Student: The target is the death on curing protein, the Doc toxin, from Gemmataceae.
Target sequence: MSFDVSANAREDVAAAIRVYNTHPEPNGGALLAEIEAAFVRIAEMPRLCSPVEDGVPGCEIREYFIERFRQRVIYLMNGDDVLVVAVVHATRRTGAWHRNLPTDPPAGAS
Starting binder, a 90-residue minibinder: MSAEERRIRRRLRRSARRFREDLEGFPDEFESDEALEEFVADFLDDMLERVLRTPAGRRNAAFVVRELREILREFREFFSFSALRRELAQ

In silico complex, binder last:
């Protein structure tokens, strides 16, 4: 089993952290800690998290919800391999993260 | 308005301005004005919690709450105006 974070998801994380660091008392460090904990939980038991409701046909896509910051950590499964593809706030439009998906399906042997 | 209150207002307004600029970079990321307002309210609630953990914030808690309510009202006016402009541009 592999676990990886796509370039687009890393950009999502950086942007989200930047938002919370605009506070008069910056809070991006707490968000980063929650995201890193989410990654650990996903890697440990990736199929305990719920399938997304805004998925695409032919792909197994699940989400871990960070309740404190209302962030959806969205990841793609290929067999037992995990790729985090997006981190988006719960209020973002349905399917806002679809642009983050790879143009080719992940290879099962890669 | 006290010097401490003026400093708090300045910091809150600077943060809100930066947040609004961030939102302007994502013009169609929200399904509705209600979803966008919910996102803004969530951001402001987190800001309130963080400020009230400081001694200055606790001393001025009523002022902080009033300022954040005003900021939310301004965002609501901004969102309503922007939505109308998008409808008229069609």
């Amino acid at each position: 089993m592999s676990f990886d974070v796509s370039a687009n998801a890393r950009e999502d994380v950086a942007a989200a952290i930047r938002v919370y660091n605009t506070h008069p008392e910056p809070n991006g460090g707490a968000l980063l800690a929650e995201i890193e904990a989410a990654f650990v939980r996903i890697a440990e038991m990736p199929r305990l998290c719920s399938p997304v409701e805004d998925g695409v046909p032919g792909c197994e896509i699940r989400e871990y919800f960070i309740e404190r910051f209302r962030q959806r950590v969205i990841y793609l499964m290929n067999g037992d391999d995990v790729l985090v593809v997006a981190v988006v706030h719960a209020t973002r439009r349905t399917g806002a993260w679809h642009r983050n998906l790879p143009t080719d399906p992940p290879a099962g042997a890669s | 308005m006290s010097a401490e209150e003026r400093r708090i207002r300045r910091r809150l307004r600077r943060s809100a301005r930066r947040f609004r600029e961030d939102l302007e970079g994502f013009p169609d990321e929200f399904e509705s004005d209600e979803a966008l307002e919910e996102f803004v309210a969530d951001f402001l609630d987190d800001m309130l919690e963080r400020v009230l953990r400081t001694p200055a914030g606790r001393r001025n808690a009523a002022f902080v709450v009033r300022e954040l309510r005003e900021i939310l009202r301004e965002f609501r006016e901004f969102f309503s105006f922007s939505a109308l402009r998008r409808e008229l541009a069609q």
Both the structures and the verdicts on binding discussed here are computed from models of the interface, not measured in the laboratory. The first step is p.Phe43Glu. Phe43 sits on the binder's helix 2 and packs against the target's Val19 and His23. What does a glutamate do there?

Tutor: The mutant is a poorer predicted binder than the starting design, so the starting design remains the template. The model doesn't settle on a placement for the mutant, and no new contacts can be read from it. A likely reason is that glutamate puts a negative charge where a greasy ring was resting against Val19, a hydrophobic residue that offers a charge nothing in return.

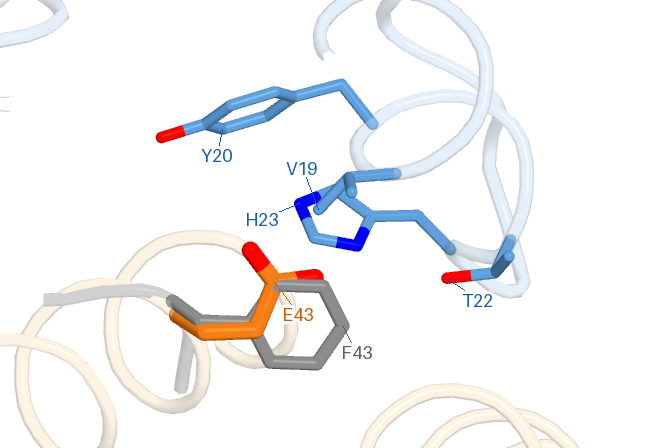
Close-up of p.Phe43Glu laid onto the template's pose, with the old side chain in gray, the new one in orange and the target's Val19, Tyr20, Thr22 and His23 in blue. Dashes in these pictures mark polar contacts in a single prediction; the discussion ignores those that don't recur across predictions.

Student: Next is p.Arg50Asn, also on helix 2. In the template, the Arg50 side chain hydrogen-bonds to the backbone of the target's Pro26 and packs on Asn27. Asparagine is shorter and has no charge. Does it lose its grip?

Tutor: It finds a different one, and the mutant is a better predicted binder. Asn50 is carried forward in the new template. Its side chain now hydrogen-bonds to the backbone of the target's Glu25 and packs on His23 and Glu25. One hydrogen bond has been traded for another, so the contacts explain the gain only in part. Perhaps a compact polar side chain simply suits this stretch of the target's loop better than a long charged one.

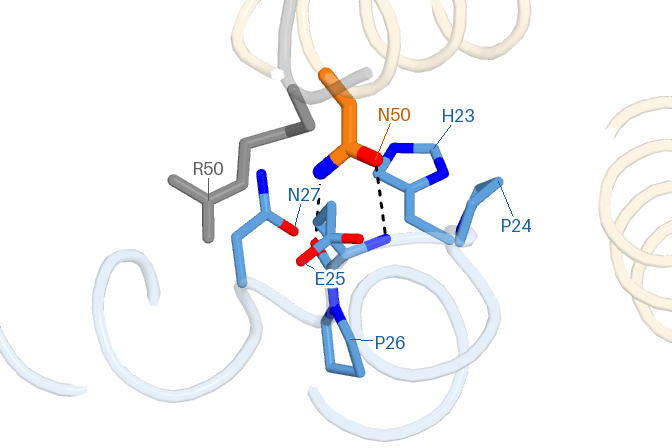
Close-up of p.Arg50Asn with the target's His23, Pro24, Glu25, Pro26 and Asn27.

Student: Now helix 1, with p.Ser15Asn. Ser15 packs on the target's Thr22, and its side chain hydrogen-bonds to that residue's backbone. Asparagine is polar too, so could it do the same job?

Tutor: Not according to the model: this is a far poorer predicted binder, and Ser15 stays in the template. The mutant has no reliable pose, so its contacts are unknown. Since asparagine keeps the polarity, its extra size is the likelier problem, which would mean there is little spare room between helix 1 and the target here.

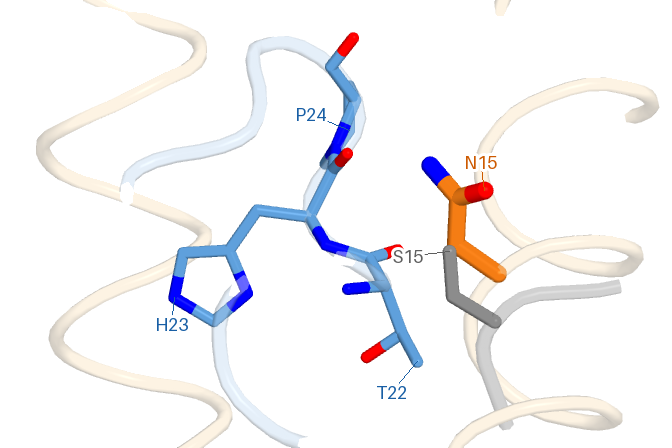
Close-up of p.Ser15Asn with the target's Thr22, His23 and Pro24.

Student: The next step moves to the loop before helix 2, with p.Glu29Tyr. Glu29 forms salt bridges with the target's Arg92 and Arg99 and packs on Arg92. Its backbone also pairs with the backbone of Arg93. What happens when tyrosine takes over?

Tutor: With tyrosine, the design is a poorer predicted binder, and the template keeps Glu29. Tyr29 still packs on Arg92, and the backbone pairing with Arg93 survives, but both salt bridges are gone. Elsewhere, the binder's Arg11 picks up a salt bridge with the target's Glu25, which evidently doesn't make up the difference. The probable cause is the lost negative charge, because this part of the target is rich in arginine.

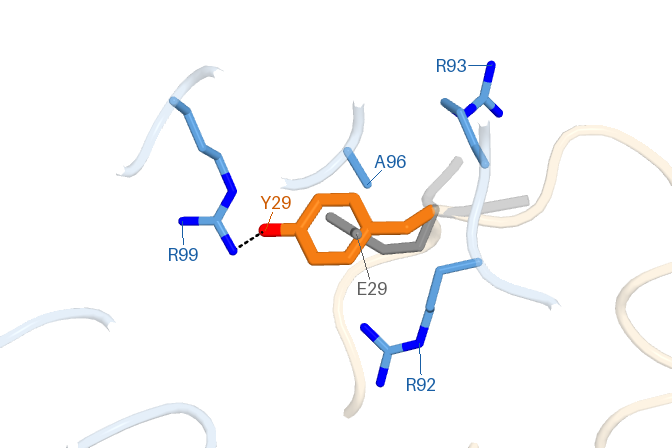
Close-up of p.Glu29Tyr with the target's Arg92, Arg93, Ala96 and Arg99.

Student: Two residues along the same loop comes p.Glu31Trp. Glu31 packs on the target's Arg93 and hydrogen-bonds to Thr94, both to its side chain and to its backbone. Could a large aromatic ring stack on the arginine instead?

Tutor: The predictions give no sign of it. The tryptophan mutant is a far poorer predicted binder, and Glu31 stays. No dependable placement comes out of the model, so whether the ring stacks can't be said. The change removes an acidic group that sat beside Arg93, and that loss of charge is a reasonable suspect.

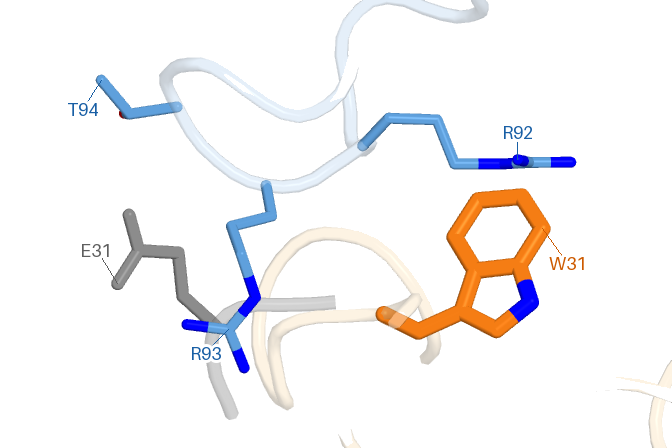
Close-up of p.Glu31Trp laid onto the template's pose, with the target's Arg92, Arg93 and Thr94.

Student: Then there is p.Arg53Tyr, near the end of helix 2. Arg53 lies close to the target's Arg68, two positive charges side by side, and no favorable contact is listed for it. Removing one of those charges looks sensible.

Tutor: It does, yet the mutant is a far poorer predicted binder, and Arg53 remains in the template. The pose is too uncertain to show what Tyr53 touches. The contacts don't explain this result: on paper, the swap relieves a repulsion. The lesson is a modest one, that a like-charge pair in a model isn't automatically a weak spot to repair.

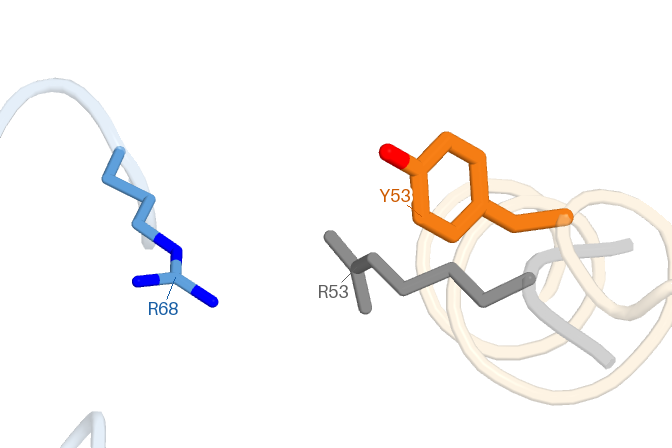
Close-up of p.Arg53Tyr laid onto the template's pose, with the target's Arg68.

Student: The following step makes two mutations together, p.Phe30Thr and p.Met47Gln. Phe30, in the loop, packs on the target's Thr91 and Arg92, and its backbone hydrogen-bonds to Arg93. Met47, on helix 2, packs on His23 and Pro24. Both replacements are more polar.

Tutor: Together they make a far poorer predicted binder, and neither is kept. The model gives no trustworthy interface for the double mutant. Two hydrophobic side chains that covered the target have been exchanged for polar ones, which probably weakens the packing. This step alone can't say which of the two matters more.

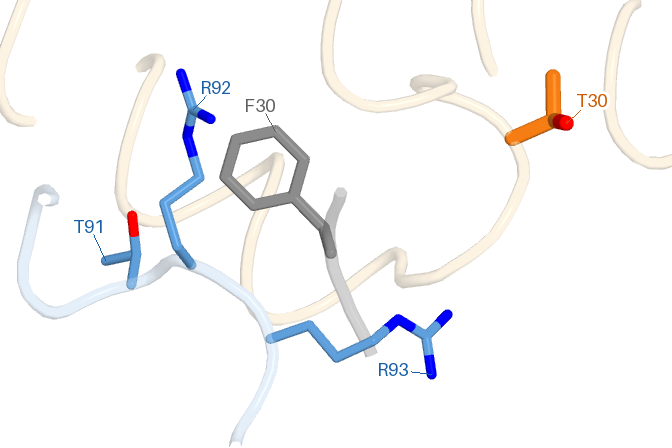
Close-up of p.Phe30Thr laid onto the template's pose, with the target's Thr91, Arg92 and Arg93.

Student: Another pair follows, p.Phe30Ile and p.Asp42Ile. Phe30 has the contacts just described. Asp42, on helix 2, forms a salt bridge with the target's Arg70, and it hydrogen-bonds to His89 and packs on it. This time both newcomers are hydrophobic.

Tutor: That doesn't rescue the design, which is again a far poorer predicted binder, so the template is unchanged. New contacts can't be assigned with any confidence. Isoleucine at 42 can't form a salt bridge with Arg70, and isoleucine at 30 has no aromatic ring. Either loss could contribute, and the pair doesn't separate them.

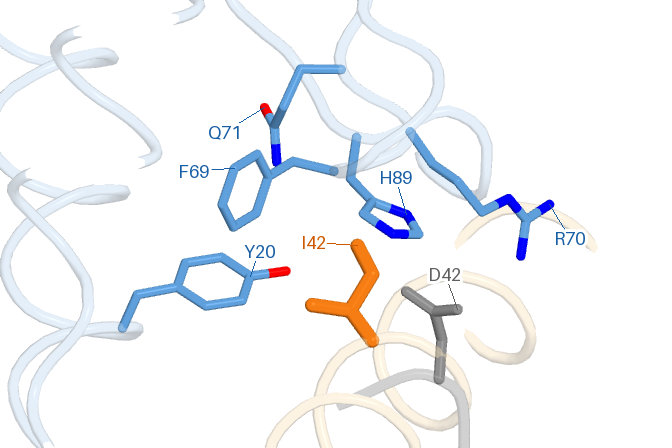
Close-up of p.Asp42Ile laid onto the template's pose, with the target's Tyr20, Phe69, Arg70, Gln71 and His89.

Student: Back to position 31, now with p.Glu31Ser. The glutamate still packs on the target's Arg93 and hydrogen-bonds to Thr94. Serine is small, but it can hydrogen-bond.

Tutor: The serine version is a far poorer predicted binder, and Glu31 stays once more. As with tryptophan, the model commits to no clear pose. One replacement is bulky and the other small, but both lack the negative charge. That makes charge beside Arg93 the simplest shared explanation, though still an inference.

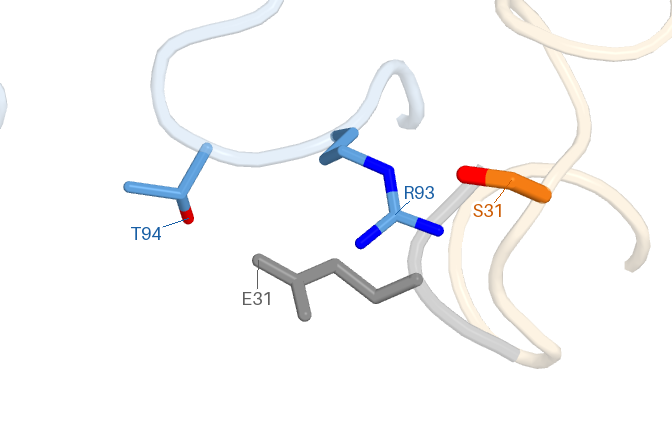
Close-up of p.Glu31Ser laid onto the template's pose, with the target's Arg93 and Thr94.

Student: The next mutation is p.Val51Met on helix 2. Val51 packs on the target's Pro24. Methionine is also hydrophobic, only longer.

Tutor: Here the mutant is a better predicted binder, and Met51 joins Asn50 in the template. Met51 packs on Pro24 just as valine did. Around it, the binder's Arg11 gains a salt bridge with the target's Glu25, and Ser15 now packs on His23 and Pro24. The larger hydrophobic side chain may cover Pro24 more fully, but the model can't show that it causes the neighboring gains.

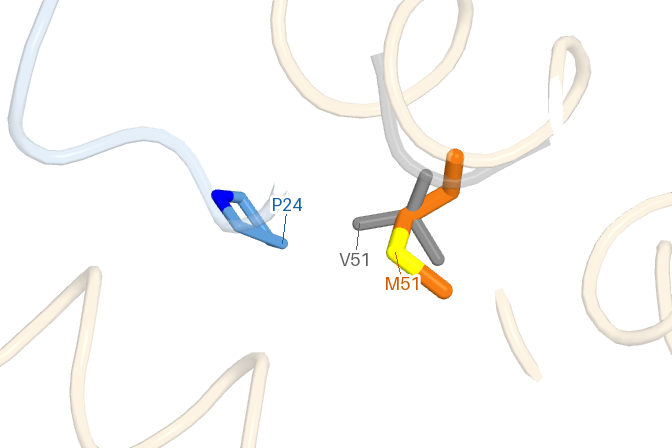
Close-up of p.Val51Met with the target's Pro24.

Student: Then p.Asp46Ile and p.Asn50Val are made together, both on helix 2. Asp46 hydrogen-bonds to the target's His23 and Asn27 and packs on Tyr20 and His23. Asn50 hydrogen-bonds to the backbone of Glu25 and packs on His23 and Glu25. Does a greasier helix help?

Tutor: The double mutant is a poorer predicted binder, so Asp46 and Asn50 both stay. Ile46 packs on Tyr20, His23 and Phe69, and Val50 on Glu25 and Asn27. There are gains elsewhere too: Phe43's backbone hydrogen-bonds to His23, and the binder's Glu49 forms a salt bridge with Arg68. Against that, Phe39 no longer packs on Thr91, and the hydrogen bonds made by Asp46 and Asn50 are gone. Losing that polar pairing is the likely cost, though the blame can't be divided between the two mutations.

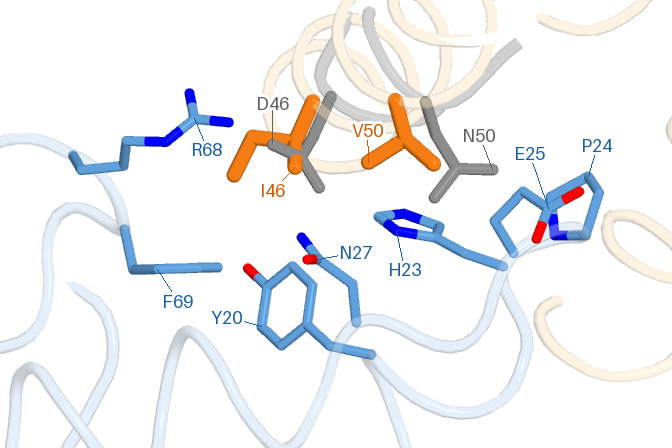
Close-up of p.Asp46Ile and p.Asn50Val with the target's Tyr20, His23, Pro24, Glu25, Asn27, Arg68 and Phe69.

Student: Position 50 comes up again, alone this time, with p.Asn50Asp. Aspartate is almost the same size as asparagine, which hydrogen-bonds to the backbone of the target's Glu25. It seems a very gentle change.

Tutor: It is gentle in size but not in charge, and the mutant is a far poorer predicted binder. The template keeps Asn50. No confident contacts emerge for Asp50. The probable trouble is that aspartate brings a negative charge close to the target's own negative Glu25, where asparagine is neutral.

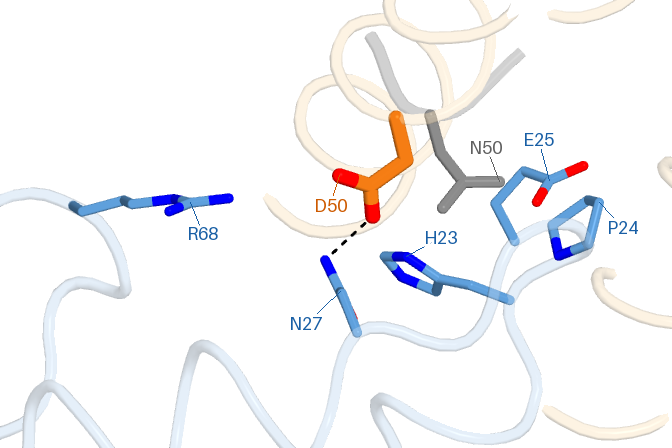
Close-up of p.Asn50Asp with the target's His23, Pro24, Glu25, Asn27 and Arg68.

Student: Next, p.Phe30Asn tests the loop phenylalanine on its own. Phe30 still packs on the target's Thr91 and Arg92, with its backbone bonded to Arg93.

Tutor: Asparagine makes a far poorer predicted binder, and Phe30 is retained. The interface can't be resolved for this mutant. With no second mutation to share the blame, position 30 proves sensitive by itself. A small polar side chain probably can't replace the broad aromatic surface that lay against Thr91 and Arg92.

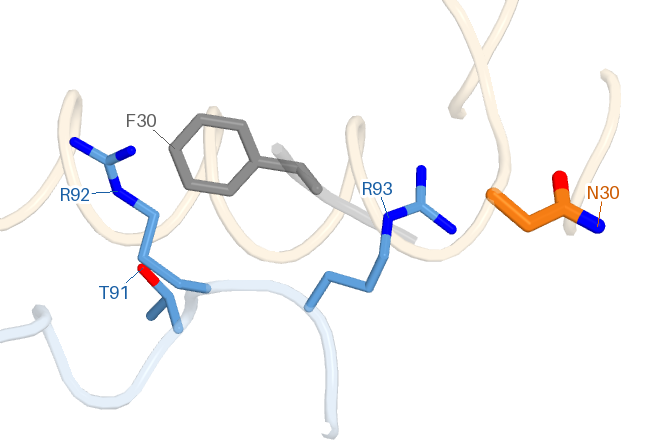
Close-up of p.Phe30Asn laid onto the template's pose, with the target's Thr91, Arg92 and Arg93.

Student: Helix 2 again, with p.Phe43Met. In the current template, Phe43 packs on the target's Val19, Tyr20 and His23. Unlike glutamate, methionine is hydrophobic.

Tutor: Even so, the methionine mutant is a poorer predicted binder, and Phe43 holds its place. Met43 still packs on Val19 and Tyr20 but no longer on His23. That lost contact may play a part, but it is thin evidence, and the contacts give no firm reason for the result.

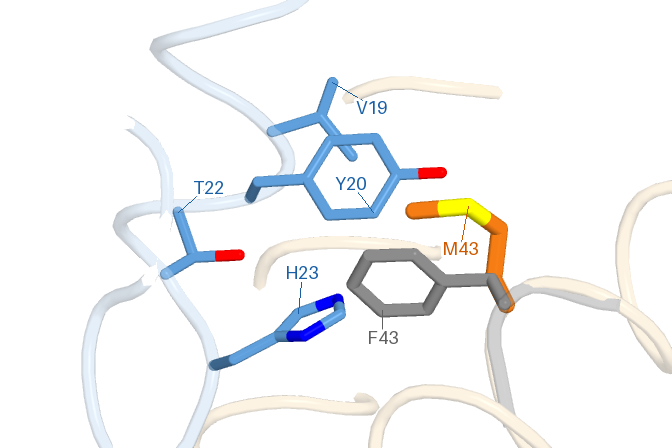
Close-up of p.Phe43Met with the target's Val19, Tyr20, Thr22 and His23.

Student: On helix 1, the step is p.Arg11Lys. Arg11 packs on the target's Pro24, hydrogen-bonds to its backbone and forms a salt bridge with Glu25. Lysine keeps the positive charge.

Tutor: Keeping the charge isn't enough: the lysine mutant is a poorer predicted binder, and Arg11 stays. Lys11 still packs on Pro24, but the hydrogen bond and the salt bridge have both disappeared. Arginine's larger charged group can make several polar contacts at once, which probably suits this spot between Pro24 and Glu25.

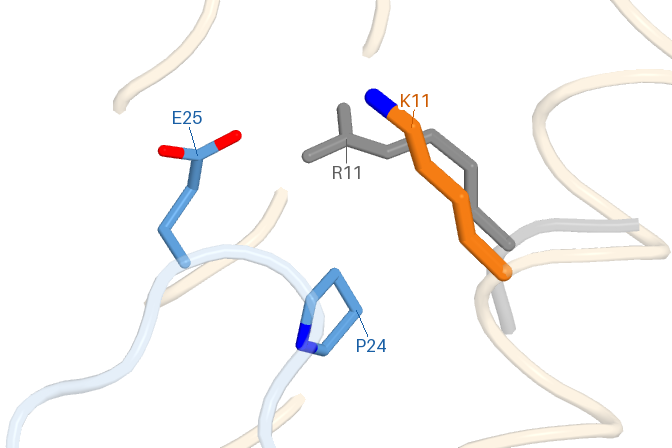
Close-up of p.Arg11Lys with the target's Pro24 and Glu25.

Student: Position 30 returns with p.Phe30Met. Phe30's contacts with the target's Thr91 and Arg92 are as before. Methionine is hydrophobic and fairly large, so is it close enough?

Tutor: It isn't, by this prediction: the mutant is a far poorer predicted binder, and the template still has Phe30. Again the model offers no firm placement. Because methionine is greasy and sizable, those properties alone don't seem to satisfy the site. What all the replacements at 30 lack is an aromatic ring, which can lie favorably against an arginine such as Arg92.

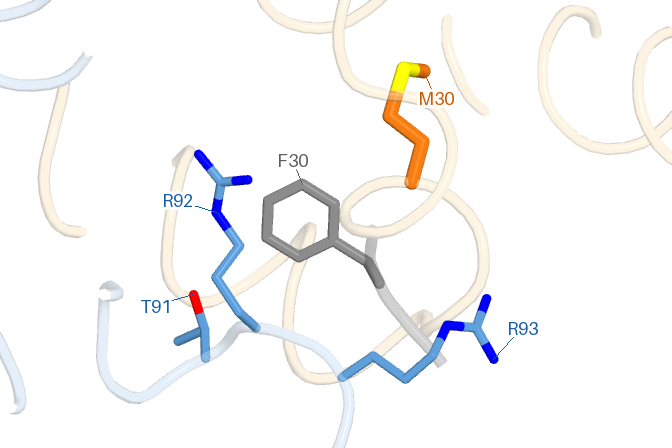
Close-up of p.Phe30Met laid onto the template's pose, with the target's Thr91, Arg92 and Arg93.

Student: Now p.Phe43Val. Phe43 packs on the target's Val19, Tyr20 and His23, and valine is smaller than either phenylalanine or methionine.

Tutor: This mutant is a better predicted binder, and Val43 enters the template alongside Asn50 and Met51. Val43 packs only on Val19, while the backbone of the binder's Met47 gains a hydrogen bond to His23. Fewer contacts at 43 come with a better prediction, so counting contacts would mislead here. Perhaps a small hydrophobic side chain is all that Val19 needs, but the contacts don't settle it.

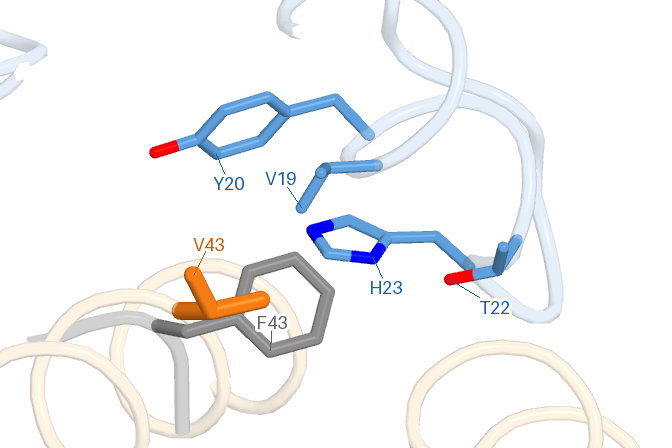
Close-up of p.Phe43Val with the target's Val19, Tyr20, Thr22 and His23.

Student: The next step pairs p.Ser15Ala with p.Asp22Glu, both on helix 1. Ser15 hydrogen-bonds to the backbone of the target's Thr22 and packs on His23 and Pro24. Asp22 packs on the target's Arg18 and forms a salt bridge with it. Alanine must give up that hydrogen bond.

Tutor: It does, and yet the double mutant is a better predicted binder, so both mutations are carried forward. Ala15 still packs on His23 and Pro24, and Glu22 keeps the packing and the salt bridge with Arg18. Nearby, the binder's Phe19 now also packs on Thr22, and Phe26 packs on Val19. A small side chain at 15 and an acid at 22 both suit their surroundings, but which mutation brings the gain is unknown.

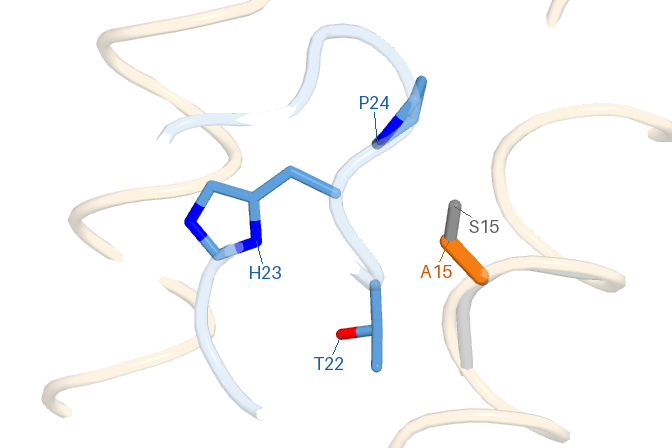
Close-up of p.Ser15Ala with the target's Thr22, His23 and Pro24.

Student: So where does the design end up?

Tutor: That last template is the overall best, and it is a far better predicted binder than the starting design. It carries p.Ser15Ala, p.Asp22Glu, p.Phe43Val, p.Arg50Asn and p.Val51Met.
Final binder: MSAEERRIRRRLRRAARRFREELEGFPDEFESDEALEEFVADVLDDMLENMLRTPAGRRNAAFVVRELREILREFREFFSFSALRRELAQ

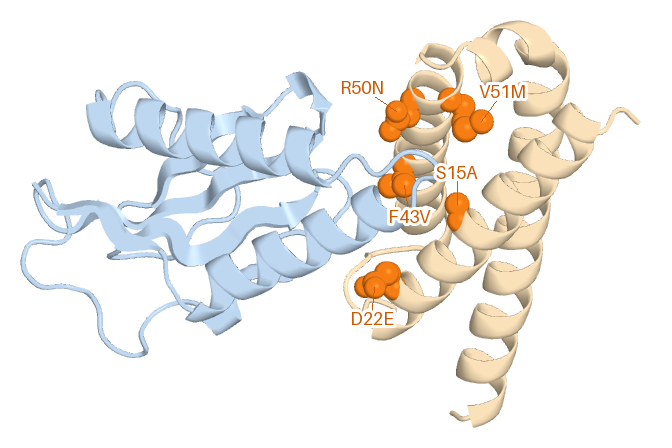
The whole final complex, with the target in pale blue, the binder in pale orange and the side chains that differ from the start shown as orange spheres.

Student: What does this target want from a binder?

Tutor: The predictions favor matching two different surfaces. The first is the target's positively charged side, around Arg70, Arg92, Arg93 and Arg99. Here they favor acids at binder positions 29 and 31, where every uncharged replacement does worse. Asp42 probably belongs with them, though it was only changed together with Phe30. Between these acids, position 30 calls for phenylalanine: polar and aliphatic replacements all fare far worse, and other aromatics remain untried.

The second surface is the target's loop from His23 to Asn27, with Val19 beside it. Arginine is favored over lysine at 11, next to Pro24 and Glu25. Position 15 seems to want something small, since asparagine does badly while alanine is accepted, although alanine arrived with Glu22. Position 43 does best with valine, position 51 prefers methionine to valine, and position 50 favors neutral, polar asparagine.

As for what to avoid, the predictions speak against a negative charge at 50, near Glu25, or at 43, against Val19. They also advise against stripping the acids that face the arginines, and against replacing Arg53 with tyrosine merely because it sits near Arg68. Asp46 and Met47 are best left alone for now, since each was changed only alongside another residue and its own share is unknown.